Student: The target is a helix-turn-helix transcriptional regulator from Actinomycetes: MTLMDTMTRPTLTRRERVVLARLDEEVTLEEIARELYVTRNTVKSQVRSVYRKLGISSRAEAVRAAKGLDLR

The starting antibody Fv is: VH: EVQLVESGGGLVKPGGSLKLSCAASGFTFSRHVMSWVRQTPEKRLELVAHINPNGSKTYYPDTVKGRFTISRDNAKNTLYLQMSSLKSEDTAMYYCTRLGQIDLAMEYWGQGTTLTVSS VL: DIVMTQSHKFMSTSVGDRVSITCKASQDVRSFLAWYQQRPGQSPKLLIYSADSRHTGVPDRFTGSGSGTDFTFTISSVQAEDLAVYYCQQNYMVPVTFGGGTKLEIK

In silico complex, binder last:
């Protein structure tokens, strides 16, 4: 049994994982929206949901989270 | 500033019991997986227990399962380790650790508290 | 349990040298590999998480690489304060397990 399966609760949706995987410290939400063929408001909502589910508050934490989830 | 401060270590006879505490500050305690890790006199590092953020899931390796209980009080920002049926091989420095939110690496460690189990 | 093996218990080096410490897992741990530094009389400190990522505040002379079963931790230019024991740890499977440590001595 993996440590992640035993200890963590939040399950990101597919969209949330895709958005999280594209976050870095420099990318804009508008750039991500263009790449994903969605509106900027959709990306903003996804980012907010990811931050809430993971209990993070910064882009640096989001980049670390993407690595910890093996999304990069 | 993240701080983790362990307390409650001491000298105990085999078969005895002891409860360790870890006071946490400088972060939202209730959002993190916490662990106890011990370092033996031979300097080996060993997991003692994990507990998830709300306390509903725990993990113990076989070496301590049934003898040790990890718990947390999120209102008091405190992590606990209740130890019973202590053996000489439980002699170690005990560290409280905070795990990263997703990567689950042990990103912060307290200064440790020493348990000695000796007749 | 996954056994983590650090083949060198001791390494001696000089300030300014490049040194590499290896760690081998008995099973695939993907990239769930951390490196810790423990200076004399201190608690362990996280340096590298997820095989190759530096924890906040860790100088860039410390790097990690590898995946699967074979991992390497490198100090590109050793400093006097790098005298410590270095531990690898897999955090893929429970129980999480640590290597036996590699003590770096500075001549």
């Amino acid at each position: 049994m993996t440590l992640m399966d035993t200890m963590t609760r939040p399950t990101l949706t597919r969209r949330e994982r895709v958005v999280l995987a594209r976050l870095d410290e420099e990318v804009t939400l508008e750039e991500i929206a263009r790449e994903l063929y969605v509106t900027r408001n959709t990306v903003k909502s996804q980012v907010r949901s990811v931050y809430r589910k993971l209990g993070i508050s910064s882009r640096a934490e989001a980049v670390r989270a993407a690595k910890g989830l093996d999304l990069r | 500033e993240v701080q983790l401060v362990e307390s409650g270590g001491g000298l105990v006879k085999p078969g005895g019991s002891l409860k360790l505490s870890c006071a946490a500050s400088g972060f939202t305690f209730s959002r993190h997986v916490m662990s106890w890790v011990r370092q033996t006199p031979e300097k080996r590092l060993e997991l003692v227990a994990h507990i998830n953020p709300n306390g509903s899931k725990t993990y113990y390796p076989d070496t301590v399962k049934g003898r040790f209980t990890i718990s947390r009080d999120n209102a008091k920002n405190t992590l606990y380790l209740q130890m019973s049926s202590l053996k000489s091989e439980d002699t170690a420095m005990y560290y409280c650790t905070r795990l990263g939110q997703i990567d689950l690496a042990m990103e912060y460690w307290g200064q440790g508290t020493t348990l000695t189990v000796s007749s | 349990d996954i056994v983590m093996t650090q083949s060198h218990k001791f390494m001696s080096t000089s300030v300014g040298d490049r040194v590499s410490i290896t760690c081998k897992a008995s099973q695939d741990v993907r990239s769930f590999l951390a490196w810790y530094q423990q200076r004399p009389g201190q608690s362990p400190k996280l340096l590298i998480y997820s095989a190759d990522s530096r924890h906040t505040g860790v100088p860039d002379r410390f790097t990690g690489s590898g995946s699967g079963t074979d991992f390497t931790f490198t100090i590109s230019s050793v400093q006097a304060e790098d005298l410590a024991v270095y531990y690898c740890q897999q955090n893929y499977m429970v129980p999480v397990t640590f290597g036996g440590g590699t003590k770096l001595e500075i001549k």

Tutor: Every structure and outcome here is a prediction, and no affinity has been measured.

Student: Numbering each chain sequentially, with target residues unprefixed, what does H:Val33→Phe/H:Asn52→Tyr/H:Leu99→Asp do?

Tutor: It ranks worse than the start. It adds aromatic bulk to heavy-chain loops CDR-H1 and CDR-H2 and a charge to CDR-H3, but neither design has a reliable pose, so contacts cannot explain the drop.

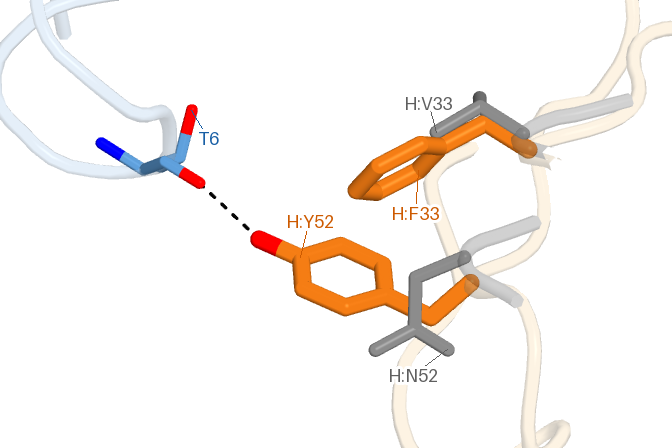
H:Asn52→Tyr and H:Val33→Phe with Thr6, the old binder overlaid on the new pose; old side chains are gray, new ones orange and target residues blue. Each close-up shows one of several predicted models, with close polar atoms joined by dashes; some don't hold up in repeat predictions, and the text doesn't count them.

Student: And H:Ile102→Thr/H:Leu104→Tyr/L:Tyr49→Leu?

Tutor: Computed binding is essentially unchanged. CDR-H3 gains hydroxyl groups and the light framework loses a ring, yet the antibody's placement remains uncertain.

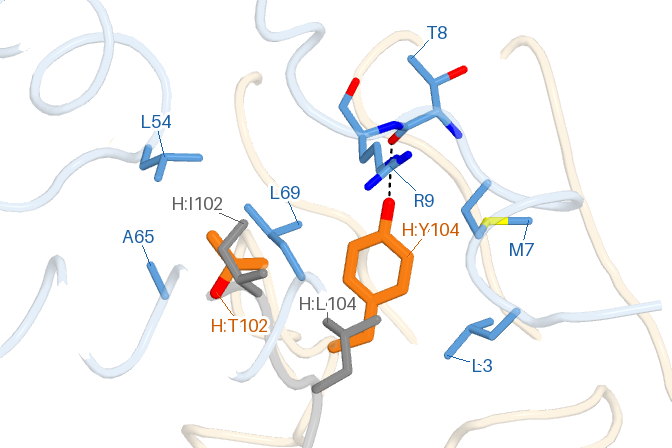
H:Ile102→Thr and H:Leu104→Tyr with target residues including Leu3, Thr8, Leu54 and Ala65.

Student: What about H:Pro53→Tyr/L:Asn91→Tyr/L:Val94→Leu?

Tutor: This step ranks about level with the start. Larger side chains in CDR-H2 and CDR-L3 yield no dependable pose.

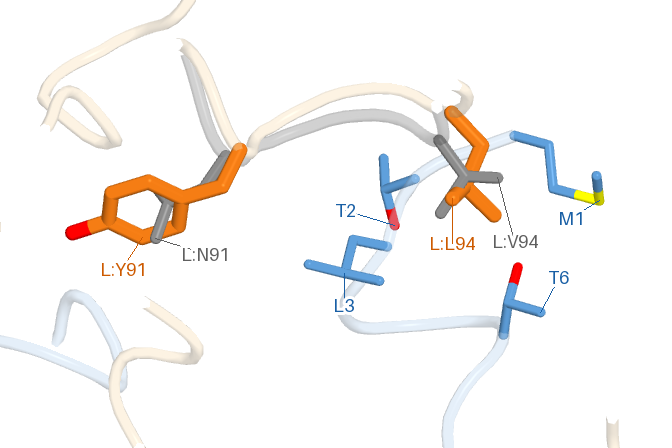
L:Val94→Leu and L:Asn91→Tyr with Met1, Thr2, Leu3 and Thr6.

Student: How does H:Val33→Ile/H:Leu99→Phe/L:Val96→Asp fare?

Tutor: Computed binding goes down. Burying an aspartate can be costly, but without a trustworthy pose that is only a guess.

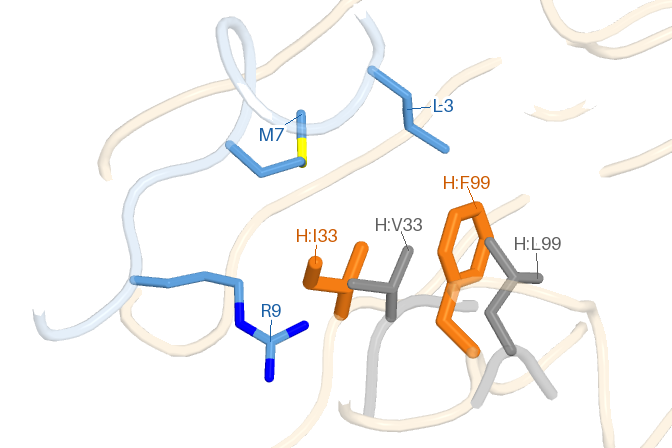
H:Val33→Ile and H:Leu99→Phe with Leu3, Met7 and Arg9.

Student: And L:Tyr92→Ala/L:Met93→Thr/L:Val96→Trp, all in CDR-L3?

Tutor: That is expected to reduce affinity. The loop loses bulk at L:92 and L:93 and gains it at L:96, with no reliable contacts to show which matters.

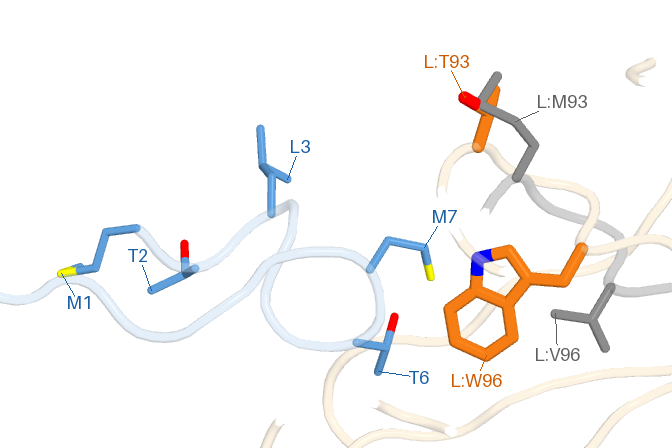
L:Met93→Thr and L:Val96→Trp with Met1, Thr2, Leu3, Thr6 and Met7.

Student: What happens with H:Val33→Ile/H:His50→Leu/H:Gly100→Asp?

Tutor: The ranking hardly moves. The pose is still unresolved, and the start remains the best design so far.

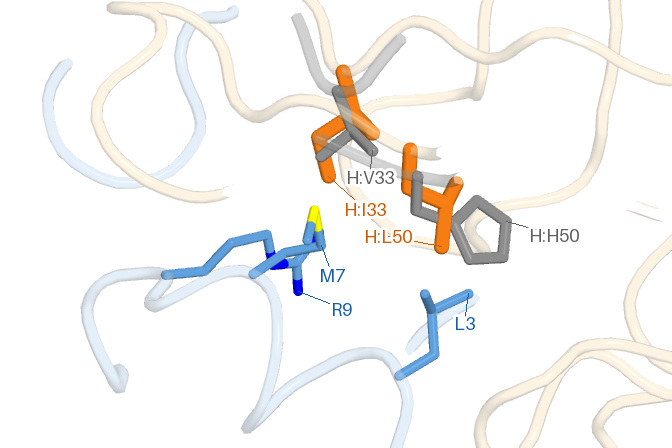
H:His50→Leu and H:Val33→Ile with Leu3, Met7 and Arg9.

Student: What about H:Val33→Ile/H:Asp103→Asn/L:Val94→Ile?

Tutor: It ranks about the same and is not kept, although contacts now emerge. H:Ile33 rests against Met7, while L:Ile94 touches Leu3 and Thr6 and forms a backbone hydrogen bond with Met1. H:Asn103 finds no steady partner.

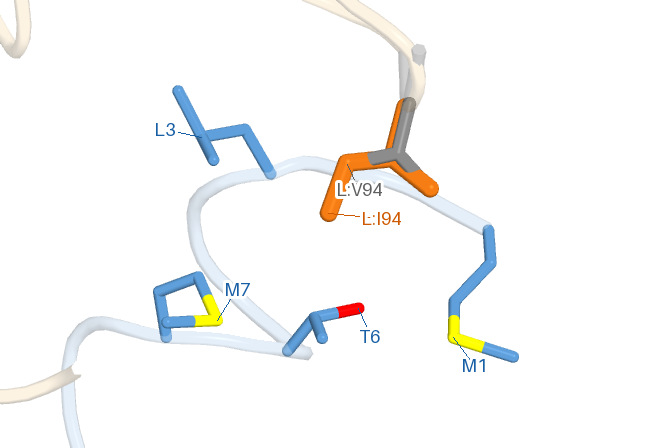
L:Val94→Ile with Met1, Leu3, Thr6 and Met7, the old binder overlaid on the new pose.

Student: And H:Lys57→Arg/L:Tyr49→Trp/L:Val94→Leu?

Tutor: Computed binding goes up, making this the best design so far. Where the start had no settled pose, L:Leu94 lies against Thr2, Leu3 and Thr6, its backbone hydrogen-bonded to Met1. H:Arg57 in CDR-H2 bonds to the backbone of Asp5 and Thr6, despite the like charge of Arg9 nearby, and L:Trp49 grazes Arg64. Leucine suits this fairly nonpolar N-terminus, but it brought no gain with different partners in step 3, so the credit belongs to the combination.

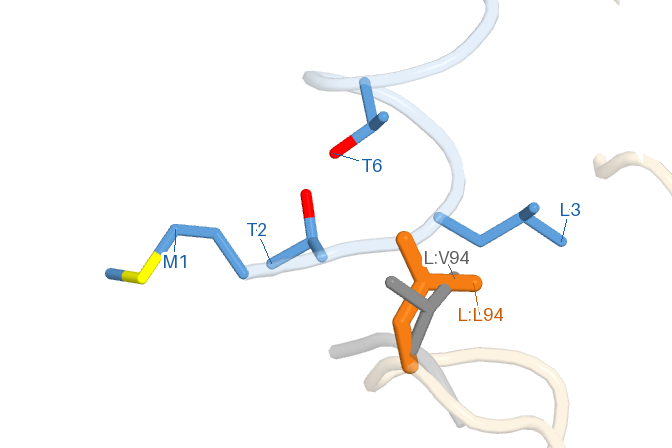
L:Val94→Leu with Met1, Thr2, Leu3 and Thr6.

Student: From there, what does H:Tyr59→Asp/H:Leu104→Asn/L:Ser31→Gly do?

Tutor: It ranks far worse, and the pose becomes uncertain. H:Leu104 had nestled against Leu3, Met4 and Thr8, H:Tyr59 had brushed Met7, and L:Ser31 had no stable contact. Polar replacements facing this greasy patch are a plausible cause.

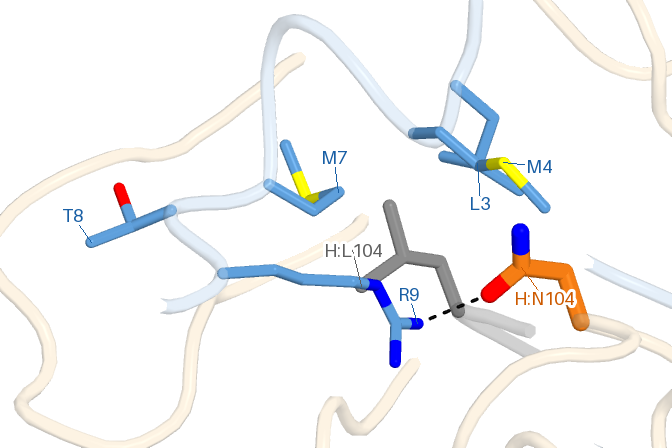
H:Leu104→Asn with Leu3, Met4, Met7, Thr8 and Arg9.

Student: How about H:Ile102→Trp/H:Asp103→Glu/L:Met93→Trp?

Tutor: This is expected to enhance affinity, and it is carried forward. H:Ile102 touched only Ala65, whereas the broad ring of H:Trp102 covers Leu54, Arg64, Ala65, Gly68 and Leu69. H:Glu103 sits against Gly68, which the shorter aspartate only skimmed. L:Trp93 keeps the methionine's contact with Thr2 but gives up Met1, which L:Leu94 now covers. L:Phe32 also meets Met4, and L:Trp49 meets Lys67. Wider coverage of the helical surface probably helps, though no replacement is isolated.

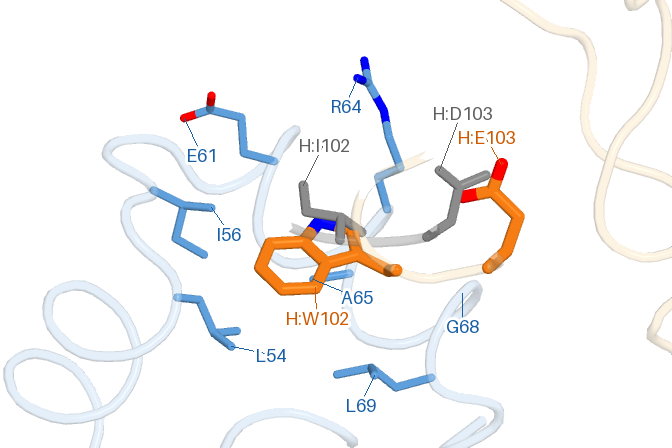
H:Ile102→Trp and H:Asp103→Glu with target residues including Leu54, Arg64, Ala65, Gly68 and Leu69.

Student: And L:Phe32→Lys/L:Ser50→Tyr/L:Asn91→Tyr?

Tutor: It ranks better and becomes the best design so far. L:Lys32 in CDR-L1 trades phenylalanine's packing on Met4 and Asp70 for a hydrogen bond to the Gly68 backbone. L:Tyr50 in CDR-L2 keeps serine's contact with Lys67 and reaches farther, hydrogen-bonding to Asp70 and the Arg72 backbone. L:Tyr91, like the asparagine, scarcely meets Leu3.

H:Trp102 and H:Glu103 both leave Gly68, the former gaining a hydrogen bond to the Leu54 backbone and the latter packing and a salt bridge with Arg64. These gains seem to outweigh a lost salt bridge between L:Asp52 and Lys67.

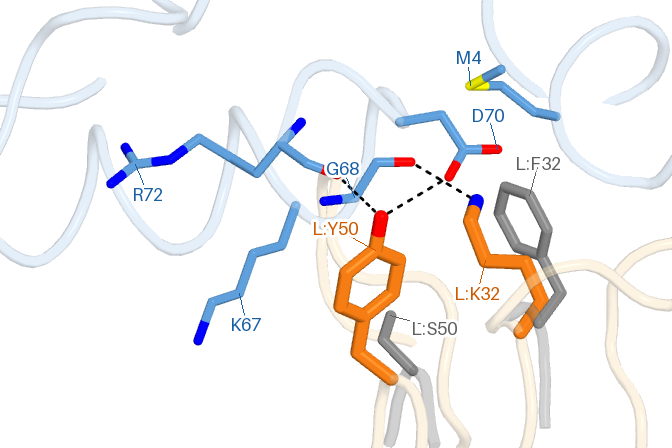
L:Phe32→Lys and L:Ser50→Tyr with Met4, Lys67, Gly68, Asp70 and Arg72.

Student: What comes of H:Arg31→Val/H:Glu103→Met/H:Leu104→Val?

Tutor: Computed binding goes down sharply. Uncharged H:Met103 loses both the salt bridge and the packing with Arg64, the shorter H:Val104 no longer reaches Met4, and H:Val31 loses arginine's faint contact with Gly55. Hydrogen bonds from H:Trp102 to Leu54 and L:Tyr50 to Arg72 also disappear. A new H:Trp102 contact with Ile56 and the restored L:Asp52 salt bridge apparently cannot compensate.

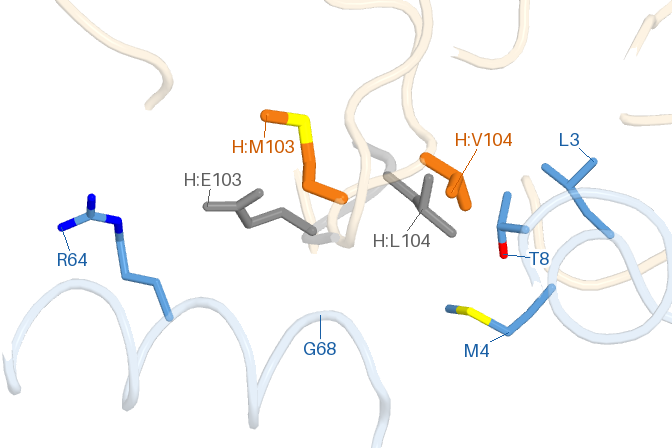
H:Leu104→Val and H:Glu103→Met with Leu3, Met4, Thr8, Arg64 and Gly68.

Student: And H:Arg31→Asp/H:Gln101→Val/L:Tyr91→Phe?

Tutor: The design ranks much worse, with no reliable pose. H:Gln101 had hydrogen-bonded to the Leu54 backbone, which a valine side chain cannot do. That may contribute, but so may the charge reversal beside Gly55 or the hydroxyl removed near Leu3.

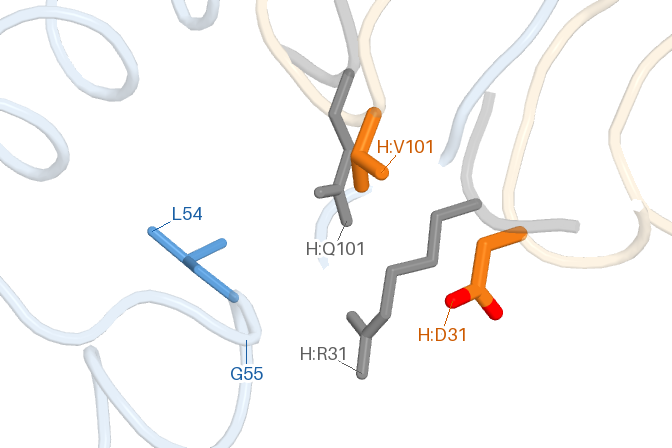
H:Gln101→Val and H:Arg31→Asp with Leu54 and Gly55.

Student: What about H:Arg31→Ser/H:His32→Tyr/L:Tyr92→Leu?

Tutor: It is expected to reduce affinity greatly, and the local contacts hardly explain why. L:Leu92 preserves tyrosine's packing on Thr2 and backbone bond with Leu3, H:32 has no steady contact either way, and H:Ser31 loses only the light touch on Gly55. Elsewhere, the H:Trp102 bond to Leu54, the L:Tyr50 bond to Arg72 and the H:Glu103 packing on Arg64 vanish. Every step replacing H:Arg31 has fared poorly, so it may matter indirectly, though it never changes alone.

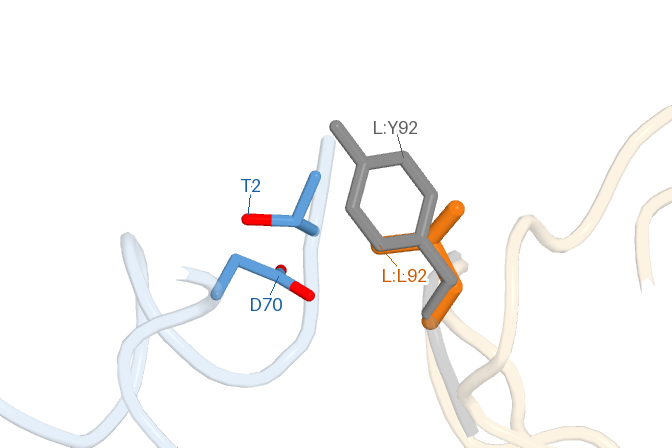
L:Tyr92→Leu with Thr2 and Asp70.

Student: And H:Ile51→Val/L:Tyr50→Ile/L:Leu94→Arg?

Tutor: Computed binding goes down steeply, and the pose is no longer dependable. Isoleucine lacks the hydroxyl L:Tyr50 offered Asp70 and Arg72, while arginine puts a charge where L:Leu94 lay against Met1, Thr2, Leu3 and Thr6. Either could be responsible; H:Ile51 had only marginal contact with Met7.

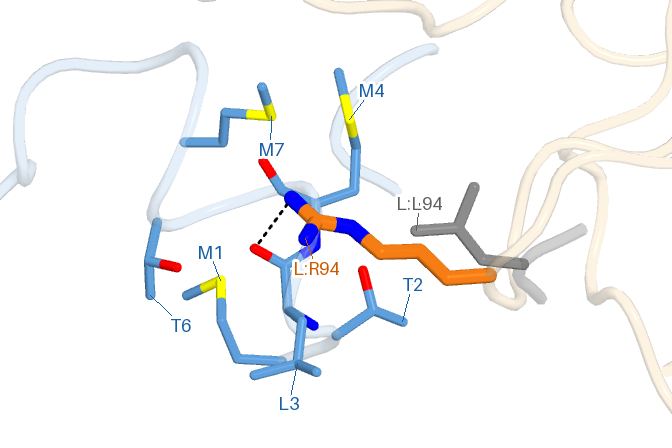
L:Leu94→Arg with target residues including Met1, Thr2, Leu3 and Thr6.

Student: Which design is best overall?

Tutor: The one from step 11, which also carries the replacements of steps 8 and 10. It ranks far better than the start, with moderate confidence in its predicted interface: VH: EVQLVESGGGLVKPGGSLKLSCAASGFTFSRHVMSWVRQTPEKRLELVAHINPNGSRTYYPDTVKGRFTISRDNAKNTLYLQMSSLKSEDTAMYYCTRLGQWELAMEYWGQGTTLTVSS VL: DIVMTQSHKFMSTSVGDRVSITCKASQDVRSKLAWYQQRPGQSPKLLIWYADSRHTGVPDRFTGSGSGTDFTFTISSVQAEDLAVYYCQQYYWLPVTFGGGTKLEIK

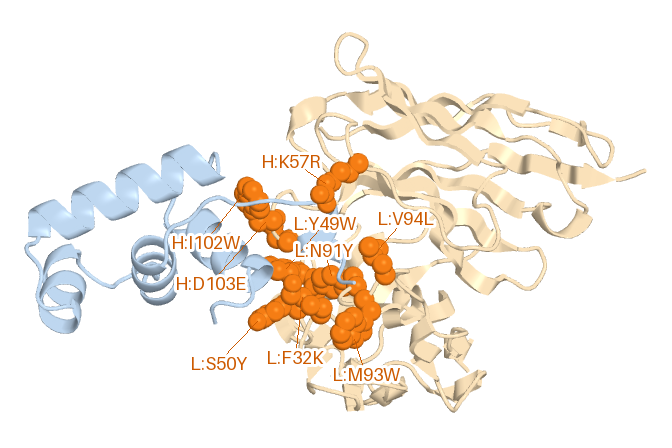
The whole final complex, with the target pale blue, the binder pale orange and side chains that differ from the start as orange spheres.

Student: So what does this target want from a binder?

Tutor: The predictions favor holding two regions together. At the N-terminus, they favor nonpolar packing: L:Leu94 on Met1, Thr2, Leu3 and Thr6, and H:Leu104 on Leu3, Met4 and Thr8. H:Val33, H:His50 and H:Asn52 surround Met7, L:Tyr92 and L:Trp93 cover Thr2, and H:Arg57 bonds to the Thr6 backbone.

Around the C-terminal helices, they favor large aromatics with well-placed polar groups. H:Trp102 spans Thr8, Pro10, Leu54 and Ala65, and L:Trp49 lies along Arg64 and Lys67. An acid at H:103 pairs with Arg64, while H:Gln101, L:Lys32 and L:Tyr50 supply hydrogen bonds to Leu54, Gly68, Asp70 and Arg72.

They disfavor sets of replacements that make H:104 smaller or polar, put a charge at L:94, strip the polar groups from H:101, H:103 or L:50, or remove H:Arg31. Since every step changes several residues, each single-position preference remains an inference.